Changes to a minibinder against the nitrite reductase small subunit

The binder covers a surface of short strands and adjoining loops on the small subunit of nitrite reductase (NADH) from Mycobacteriaceae. All structures and binding outcomes here come from computational prediction, and none from experiment.

Target sequence: MTLLNDVKTWTTACRYDFLIPNRGVGVLLPDGAQAALFRLDDGTVHAVGNIDPFSGAAVMSRGIVGDRGGRATVQSPIKKQAFALDDGTCLDDPDHSLPVYETRITPDGEVQLAS

Starting binder, 79 residues: NPLKEQGEYALKKFEEALKKLEKKKSDDKEIKENIIKLIEEFIKDAKEFIERPDEDDQPSRVLQIQQFMNFLNFLAKLQ

Structure prediction before any mutation:
């Protein structure tokens, strides 16, 4: 049984093959929020908020993908704070995080985000 | 075309911001250079946006304008 506040809206972002590994793309969600979507070298996809909380700029899709302690990260392209792609936690400042959006790859090759 | 006009406005403002930032002395040289690189990326994107006659992809074009305007707001706050 799905509770009312558990209802997900799936938004098609792009074709999976459109994504370049370690390059982000922006996605506009139905509520007007912007996500940053990444494909990693292992083929997994991750989506986080596009707004960098330290600068206020919607630039996380232009961030630098990396790895810290075995966790995939994205660094802000401005101030370089790193955020874990799995839970959005800022590894340089635990008081900040990015929202994380569930992703899926459909059988016909679309990448979708839940919001 | 209102979207094309918004792209042209953004391009002009990005180019103005680049000139101002290049002349400005900065306490943090690395952050300044990071912002210059971003402005150059946004300039490239705005030029491509203006030159694209494809109107089939309205949602992505609206998203790009939102990103341009958000980044302009950030640049304005740098003073």
């Amino acid at each position: 049984m799905t509770l009312l506040n558990d209802v997900k809206t799936w938004t098609t972002a792009c074709r999976y093959d459109f994504l370049i590994p370690n390059r982000g793309v922006g996605v506009l969600l139905p509520d007007g929020a912007q996500a940053a979507l990444f494909r990693l070298d292992d083929g997994t996809v991750h989506a986080v908020g596009n707004i960098d909380p330290f600068s206020g700029a919607a630039v996380m899709s232009r961030g630098i993908v990396g790895d810290r302690g075995g966790r995939a990260t994205v660094q802000s392209p401005i101030k370089k704070q790193a955020f874990a792609l799995d839970d959005g936690t800022c590894l340089d400042d635990p008081d900040h995080s990015l929202p994380v959006y569930e992703t899926r790859i459909t059988p016909d090759g679309e990448v979708q985000l839940a919001s | 075309n209102p979207l094309k006009e918004q792209g042209e406005y953004a391009l002009k403002k990005f180019e103005e911001a680049l000139k101002k930032l290049e002349k400005k002395k900065s306490d943090d040289k690395e952050i300044k250079e990071n912002i210059i690189k971003l402005i150059e990326e946004f300039i490239k994107d705005a030029k491509e946006f203006i030159e694209r006659p494809d109107e089939d992809d309205q949602p992505s074009r609206v998203l790009q304008i939102q990103q341009f305007m958000n980044f302009l707001n950030f640049l304005a706050k740098l003073q």

The binder's second helix lies across the target loops carrying Arg62, Pro77 and Ile78, while its third helix reaches the strands around target Leu28 and Gln34. Each variant is built on the running best and compared with it. Changed residues always belong to the binder, and the residues they touch belong to the target.

The first variant changes Glu30 to Ile, Ile35 to Trp and Leu38 to Gln, all in the second helix. Glu30 has no lasting contact, Ile35 touches target Ile78, and Leu38 rests against Arg62, Pro77 and Ile78. The variant ranks far lower. Its placement is too uncertain to read contacts, though a bulky ring and a polar amide may both fit this largely nonpolar patch poorly.

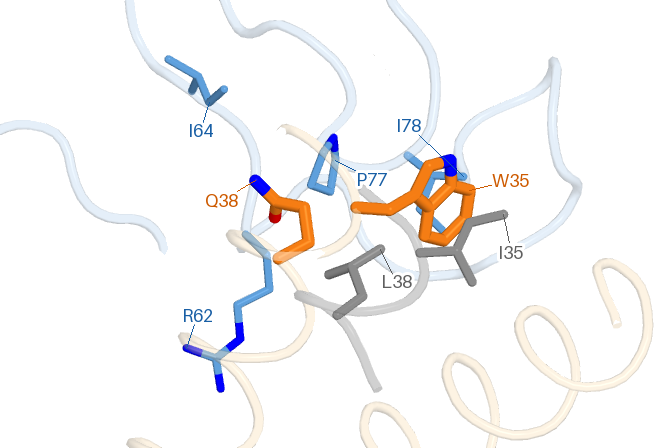
Leu38 to Gln and Ile35 to Trp near target Arg62, Pro77 and Ile78, with old side chains gray, new ones orange and target residues blue. Here and below, any dashes link polar atoms that lie close in one sampled model; the text follows the consensus of the predictions, so the two can differ.

In the same helix, Ile35 to Phe and Leu38 to Tyr come with Phe42 to Gln, which replaces a ring lying against target Val59 and Arg62. Computed binding goes down sharply. The new rings reach more of the target and Gln42 hydrogen bonds to Arg62, but the third helix loses contact with target Leu28 and Val59. The added bulk may shift the binder.

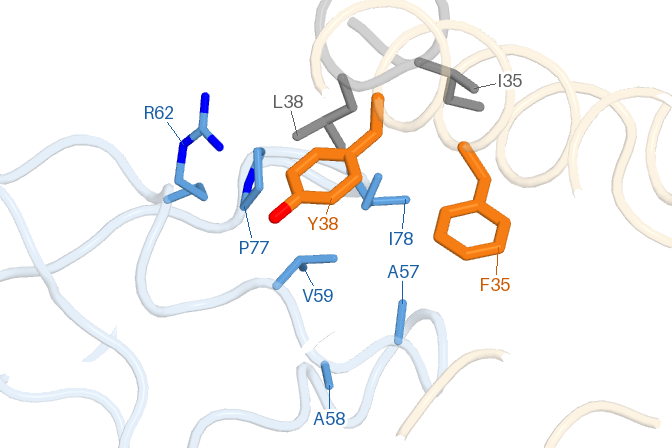
Leu38 to Tyr and Ile35 to Phe beside target Ala57, Val59, Arg62 and Ile78.

Ile31 to Met in the second helix is paired with Asn70 to Ser in the third. Ile31 only grazes target Ile78 and Lys79, and Asn70 grazes Ala58. This variant ranks higher and becomes the running best. Met31 lies against Lys79, Ser70 hydrogen bonds to the Ala58 backbone, and binder Gln66 gains a hydrogen bond to target Gln34. Methionine's reach or serine's compact hydroxyl could each account for the gain.

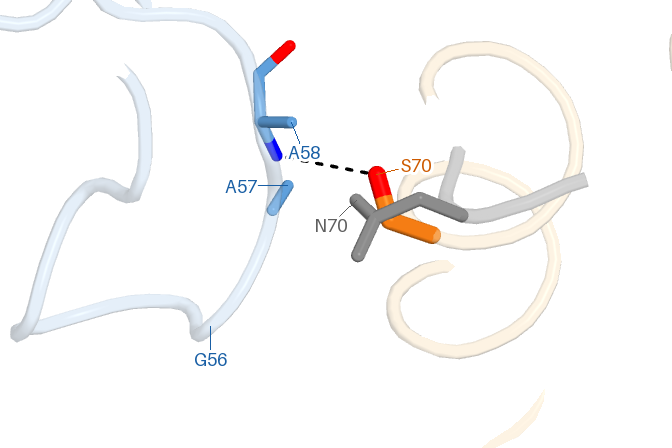
Asn70 to Ser beside target Gly56, Ala57 and Ala58.

Ile35 to Val shortens a side chain touching target Ile78. With it, in the third helix, come Val62 to Glu, at a contact with Leu28, and Gln67 to Met, at a position brushing Gln34, Asn50 and their neighbors. The result is computed to be favorable, and all three changes carry forward. Glu62 keeps the Leu28 contact, while Val35 and Met67 touch only lightly. Binder Met31, Ser70 and Phe74 gain packing, which suggests a closer overall fit.

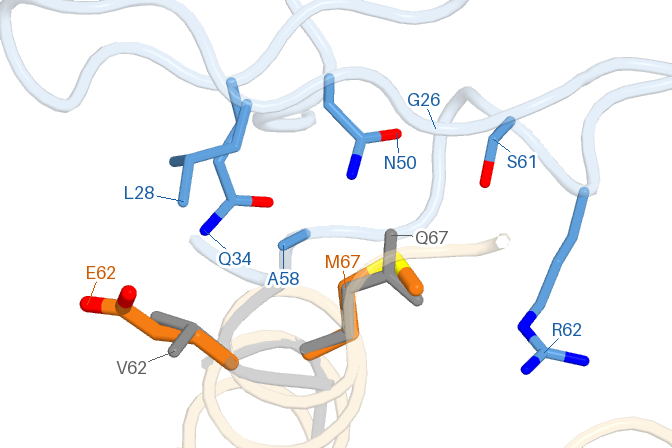
Gln67 to Met and Val62 to Glu near target Leu28, Gln34 and Asn50.

Another variant changes Glu41 to Arg, Phe42 to Tyr and Glu62 to Asn. Glu41, in the second helix, forms a salt bridge with target Arg62, Phe42 covers Val59 and Arg62, and Glu62 touches Leu28. It scores far below the running best. Arg41 places a positive charge beside the target arginine, probably repelling it, while Tyr42 loses Val59 and Asn62 loses Leu28.

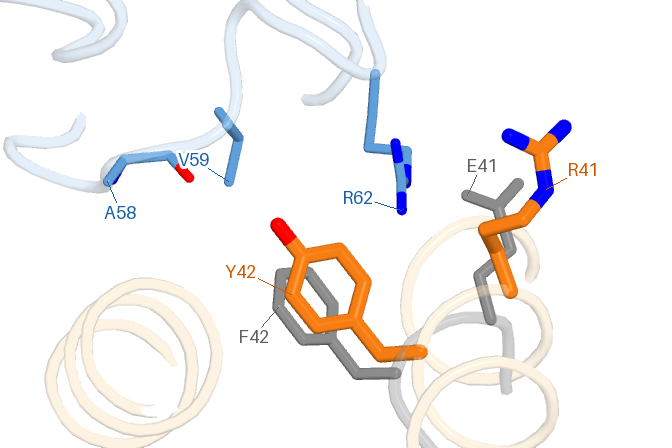
Phe42 to Tyr and Glu41 to Arg near target Val59 and Arg62.

Leu38 to Phe, Phe42 to Leu and Phe74 to Leu redistribute the aromatic rings. Leu38 now touches target Val59 alongside its earlier partners, Phe42 shares Val59 and Arg62, and Phe74, in the third helix, covers Ser55, Ala57 and Ile78. The variant is expected to be a much weaker binder. Leu74 keeps its partners, but Phe38 loses Pro77, Leu42 hardly reaches Arg62, and binder Asn34 leaves target Ile78. Shape seems to matter beyond hydrophobicity alone.

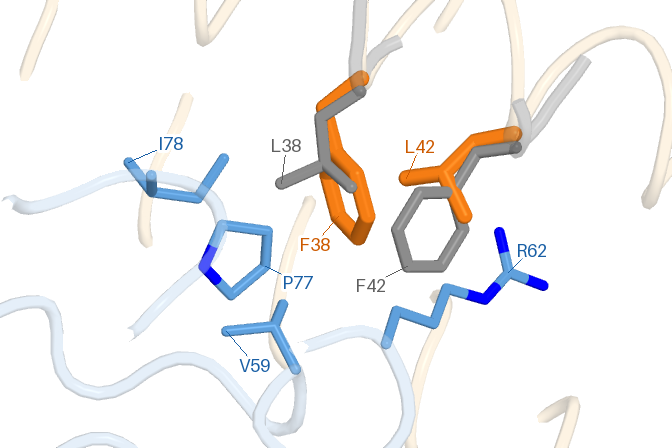
Leu38 to Phe and Phe42 to Leu near target Val59, Arg62, Pro77 and Ile78.

Phe42 to Leu is also combined with Asp45 to Glu and Glu62 to Arg. Asp45, in the second helix, forms a salt bridge with the target arginine that Phe42 covers, and Glu62 touches Leu28. Computed binding falls steeply. Glu45 keeps the bridge, but Leu42 again makes little contact, the binder's new Arg62 finds no partner, and binder Gln66 loses its hydrogen bond. Lost packing in both helices is a likely cause.

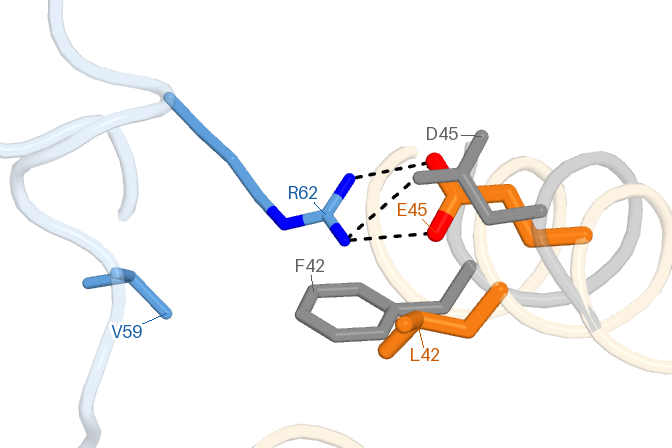
Phe42 to Leu and Asp45 to Glu beside target Val59 and Arg62.

Leu38 to Phe, amid target Val59, Arg62, Pro77 and Ile78, is next joined by Ser70 to Ala, which removes the hydroxyl bonded to the Ala58 backbone. The pair is computed to be strongly unfavorable. No reliable binding arrangement emerges, so crowding at one position cannot be separated from a missing hydrogen bond at the other.

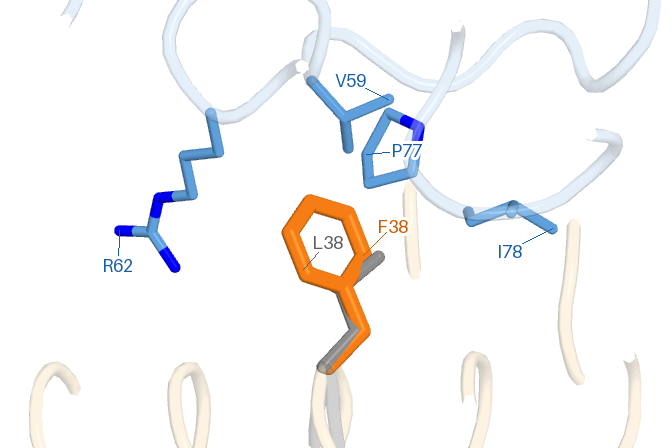
Leu38 to Phe near target Val59, Arg62, Pro77 and Ile78.

The third helix takes Leu63 to Ile, Met67 to Leu and Phe71 to Leu. Leu63 sits on target Gly26, Val27, Leu28 and Gln34, whereas Met67 lightly touches the area around Asn50 and Phe71 the area around Val59. This variant ranks far lower. Ile63 loses Gly26, both new leucines remain marginal, and binder Phe42 loses target Val59. Isoleucine, branched close to the backbone, may fit the strand less well.

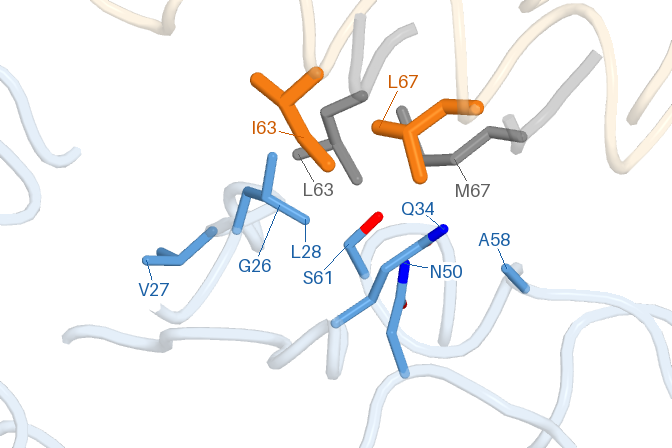
Leu63 to Ile and Met67 to Leu near target Gly26, Val27, Leu28 and Gln34.

Phe42 to Met and Glu62 to Gln alter the contacts with target Val59, Arg62 and Leu28, while Met67 to Tyr enlarges a residue that skims Gln34 and Asn50. The variant scores well below the running best. Tyr67 packs more fully and hydrogen bonds to Asn50, yet Met42 loses Val59 and Gln62 loses Leu28. The new contacts apparently do not compensate.

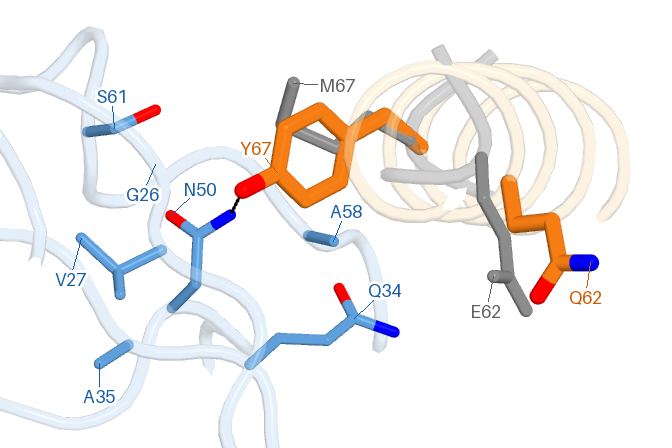
Met67 to Tyr and Glu62 to Gln near target Gly26, Gln34, Asn50 and Ala58.

Leu38 to Ile, Glu41 to Arg and Asp45 to Trp replace the leucine touching target Arg62 and both acids paired with it. Computed binding goes down by a wide margin. Ile38 retains only Pro77, Arg41 hydrogen bonds to the Arg62 backbone, and Trp45 lies against that arginine. Losing the salt bridges along with much of the leucine's packing plausibly explains the drop.

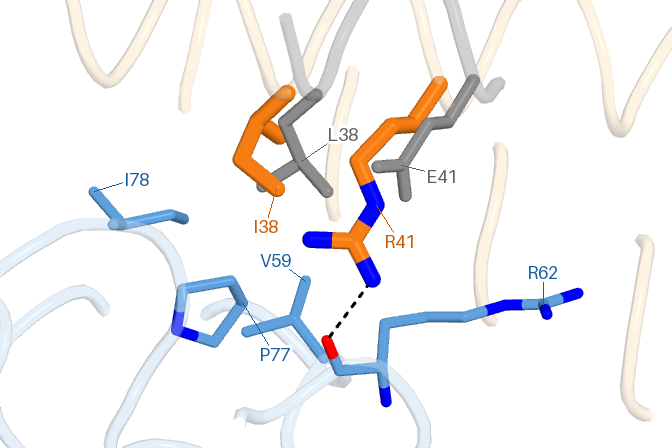
Leu38 to Ile and Glu41 to Arg near target Val59, Arg62, Pro77 and Ile78.

Gln58 to Val changes a residue in the loop before the third helix that just brushes target Ala13. It comes with Glu30 to Asp and Asn73 to Lys, at helical positions without lasting contacts. The variant is expected to be a stronger binder and becomes the running best. Val58 settles against target Cys14 and Phe18, and binder Pro59 meets target Gly26. This added nonpolar packing is the likeliest reason, although the valine is not tested alone.

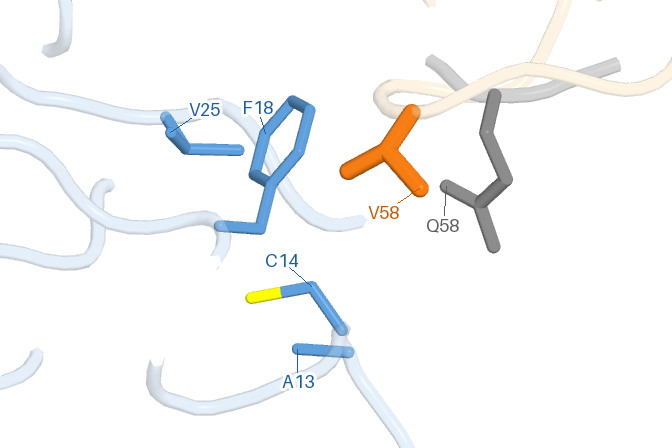
Gln58 to Val beside target Ala13, Cys14, Phe18 and Val25.

Gln66 to Leu replaces the third-helix residue that hydrogen bonds to target Gln34. Glu15 to Lys in the first helix and Phe68 to Ile in the third affect residues with no persistent partner. The variant ranks about level and is not kept. Leu66 packs against Leu28, perhaps offsetting the lost bond.

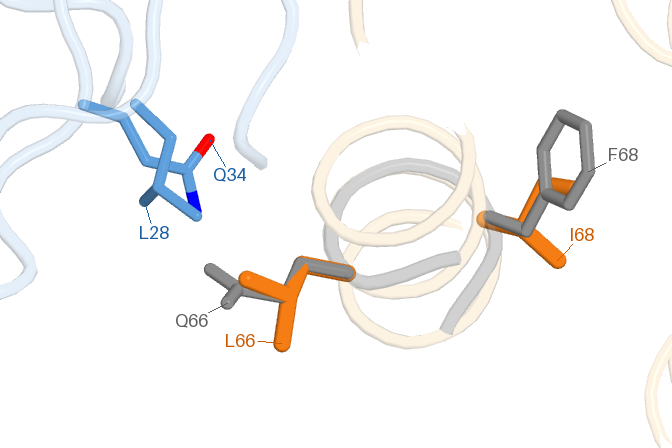
Gln66 to Leu and Phe68 to Ile, with target Leu28 and Gln34.

Gln66 to Leu recurs with Glu22 to Lys in the first helix and Glu55 to Ala in a loop, neither at a target contact. Computed binding is essentially unchanged, and the running best stays. Leu66 again exchanges the Gln34 bond for packing against Leu28.

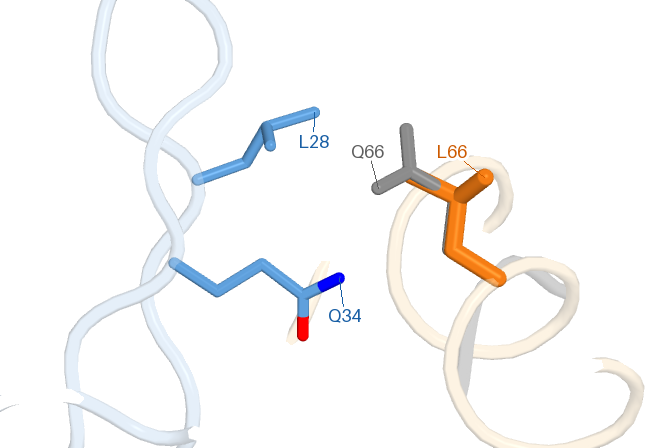
Gln66 to Leu beside target Leu28 and Gln34.

Met31 to Thr, Pro59 to Asn and Gln66 to Glu alter residues touching, respectively, target Ile78 and Lys79, Gly26, and Gln34. The combination is computed to be highly unfavorable. Glu66 keeps the hydrogen bond, but Thr31 loses Ile78 and Asn59 leaves Gly26. The shorter threonine and a loop no longer stiffened by proline may both loosen the fit.

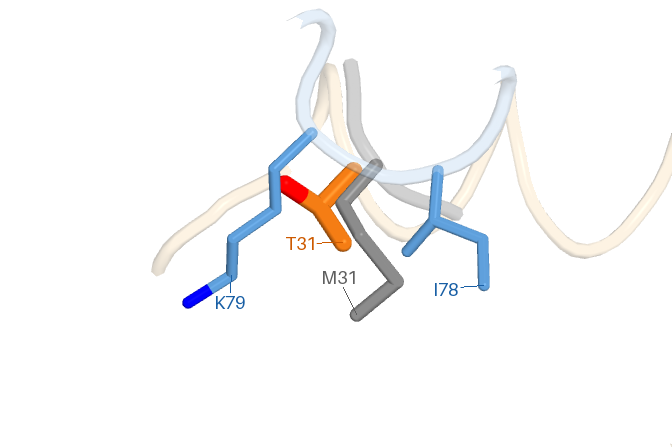
Met31 to Thr beside target Ile78 and Lys79.

Gln66 to Leu, at the bond to target Gln34, is paired with Glu5 to Lys, a first-helix position with no regular contact. The variant scores roughly level and is set aside. Leu66 once more touches Leu28, suggesting that polar and nonpolar contacts serve similarly here.

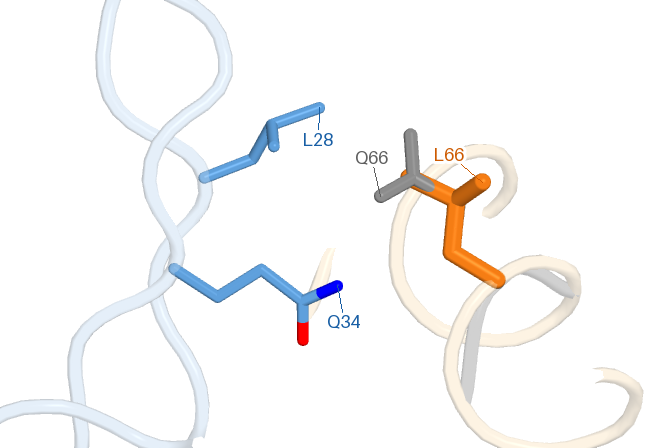
Gln66 to Leu near target Leu28 and Gln34.

Met31 to Asp, Asn34 to Asp and Val35 to Glu put acids along the second helix. Met31 touches target Ile78 and Lys79, and Val35 grazes Ile78. Asn34 packs against Ile78 and hydrogen bonds to its backbone and to Lys80. The variant ranks far lower. Asp34 forms a salt bridge with Lys80, but all three positions lose Ile78, whose nonpolar side chain probably tolerates nearby charges poorly.

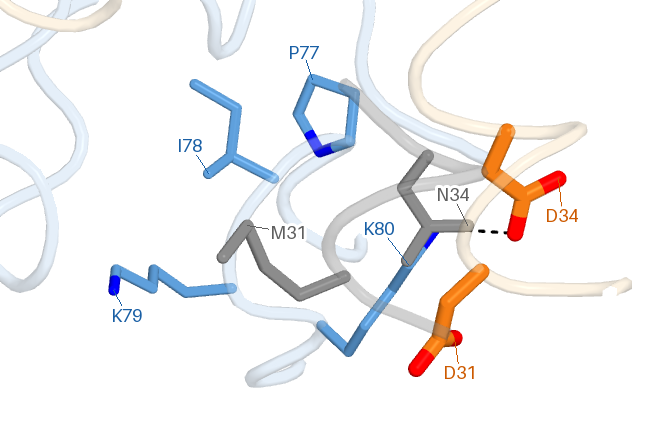
Asn34 to Asp and Met31 to Asp near target Ile78, Lys79 and Lys80.

Asn34 to Ser and Val35 to Phe change two neighbors of target Ile78, and Glu62 to Leu changes the Leu28 contact. A much weaker binder is expected. Ser34 keeps only the Lys80 bond and Leu62 scarcely meets Leu28. Phe35 packs against Ile78, but binder Met31 loses that contact, possibly displaced by the ring.

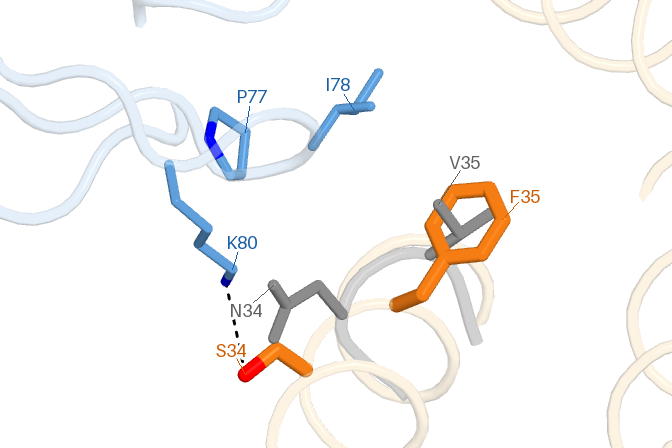
Asn34 to Ser and Val35 to Phe near target Pro77, Ile78 and Lys80.

Met31 to Glu and Asn34 to Asp replace residues touching the target loop from Ile78 to Lys80, and Glu41 to Tyr replaces a salt-bridge partner of Arg62. This variant scores below the running best. Glu31 pairs with Lys79 and Asp34 with Lys80, but both leave Ile78, and Tyr41 and binder Phe42 lose hold of Arg62. The new charge pairs seem insufficient to repay those losses.

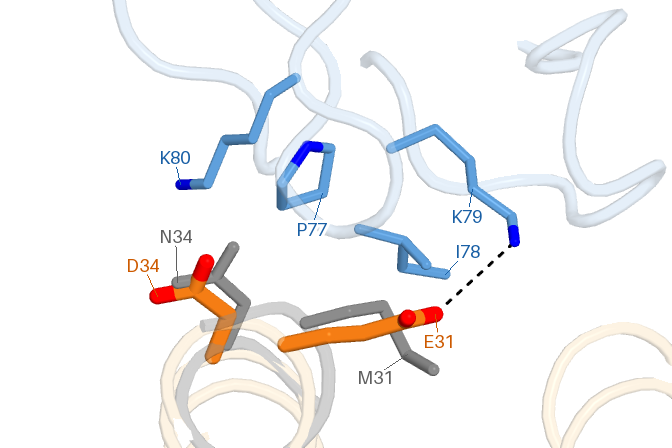
Asn34 to Asp and Met31 to Glu beside target Ile78, Lys79 and Lys80.

The best design overall carries Glu30 to Asp, Ile31 to Met, Ile35 to Val, Gln58 to Val, Val62 to Glu, Gln67 to Met, Asn70 to Ser and Asn73 to Lys. It ranks far above the starting binder, with a confidently predicted interface.

Final binder: NPLKEQGEYALKKFEEALKKLEKKKSDDKDMKENVIKLIEEFIKDAKEFIERPDEDDVPSRELQIQMFMSFLKFLAKLQ

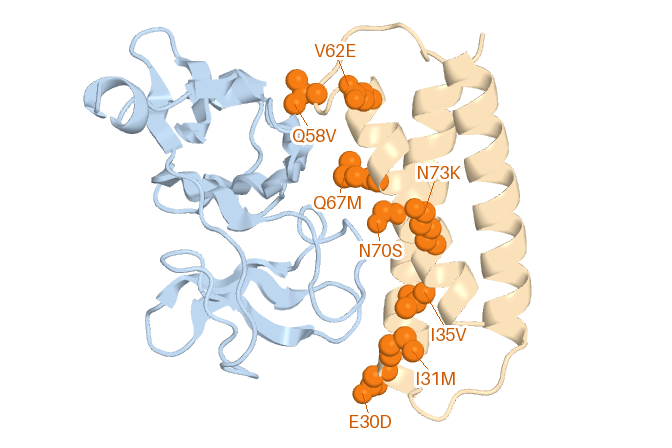
The final complex, with the target pale blue, the binder pale orange and side chains that differ from the start as orange spheres.

The predictions favor a binder that holds target Arg62 between acids at positions 41 and 45, with Leu38 and Phe42 packing against that arginine and target Val59. Around target Ile78, they favor Met31, the hydrogen-bonding amide of Asn34, a modest aliphatic residue at 35 and the retained Phe74. Toward the strands, they favor nonpolar binder Val58, Pro59 and Leu63, with Glu62 against target Leu28. A small hydroxyl at 70 suits the target Ala58 backbone, and position 66 accepts Gln or Leu. Because the changes come in groups, these preferences are inferences. The predictions argue against rings at 35 or 38, replacing Phe42, a positive charge facing target Arg62, and trading Ile78 packing for salt bridges to the nearby lysines.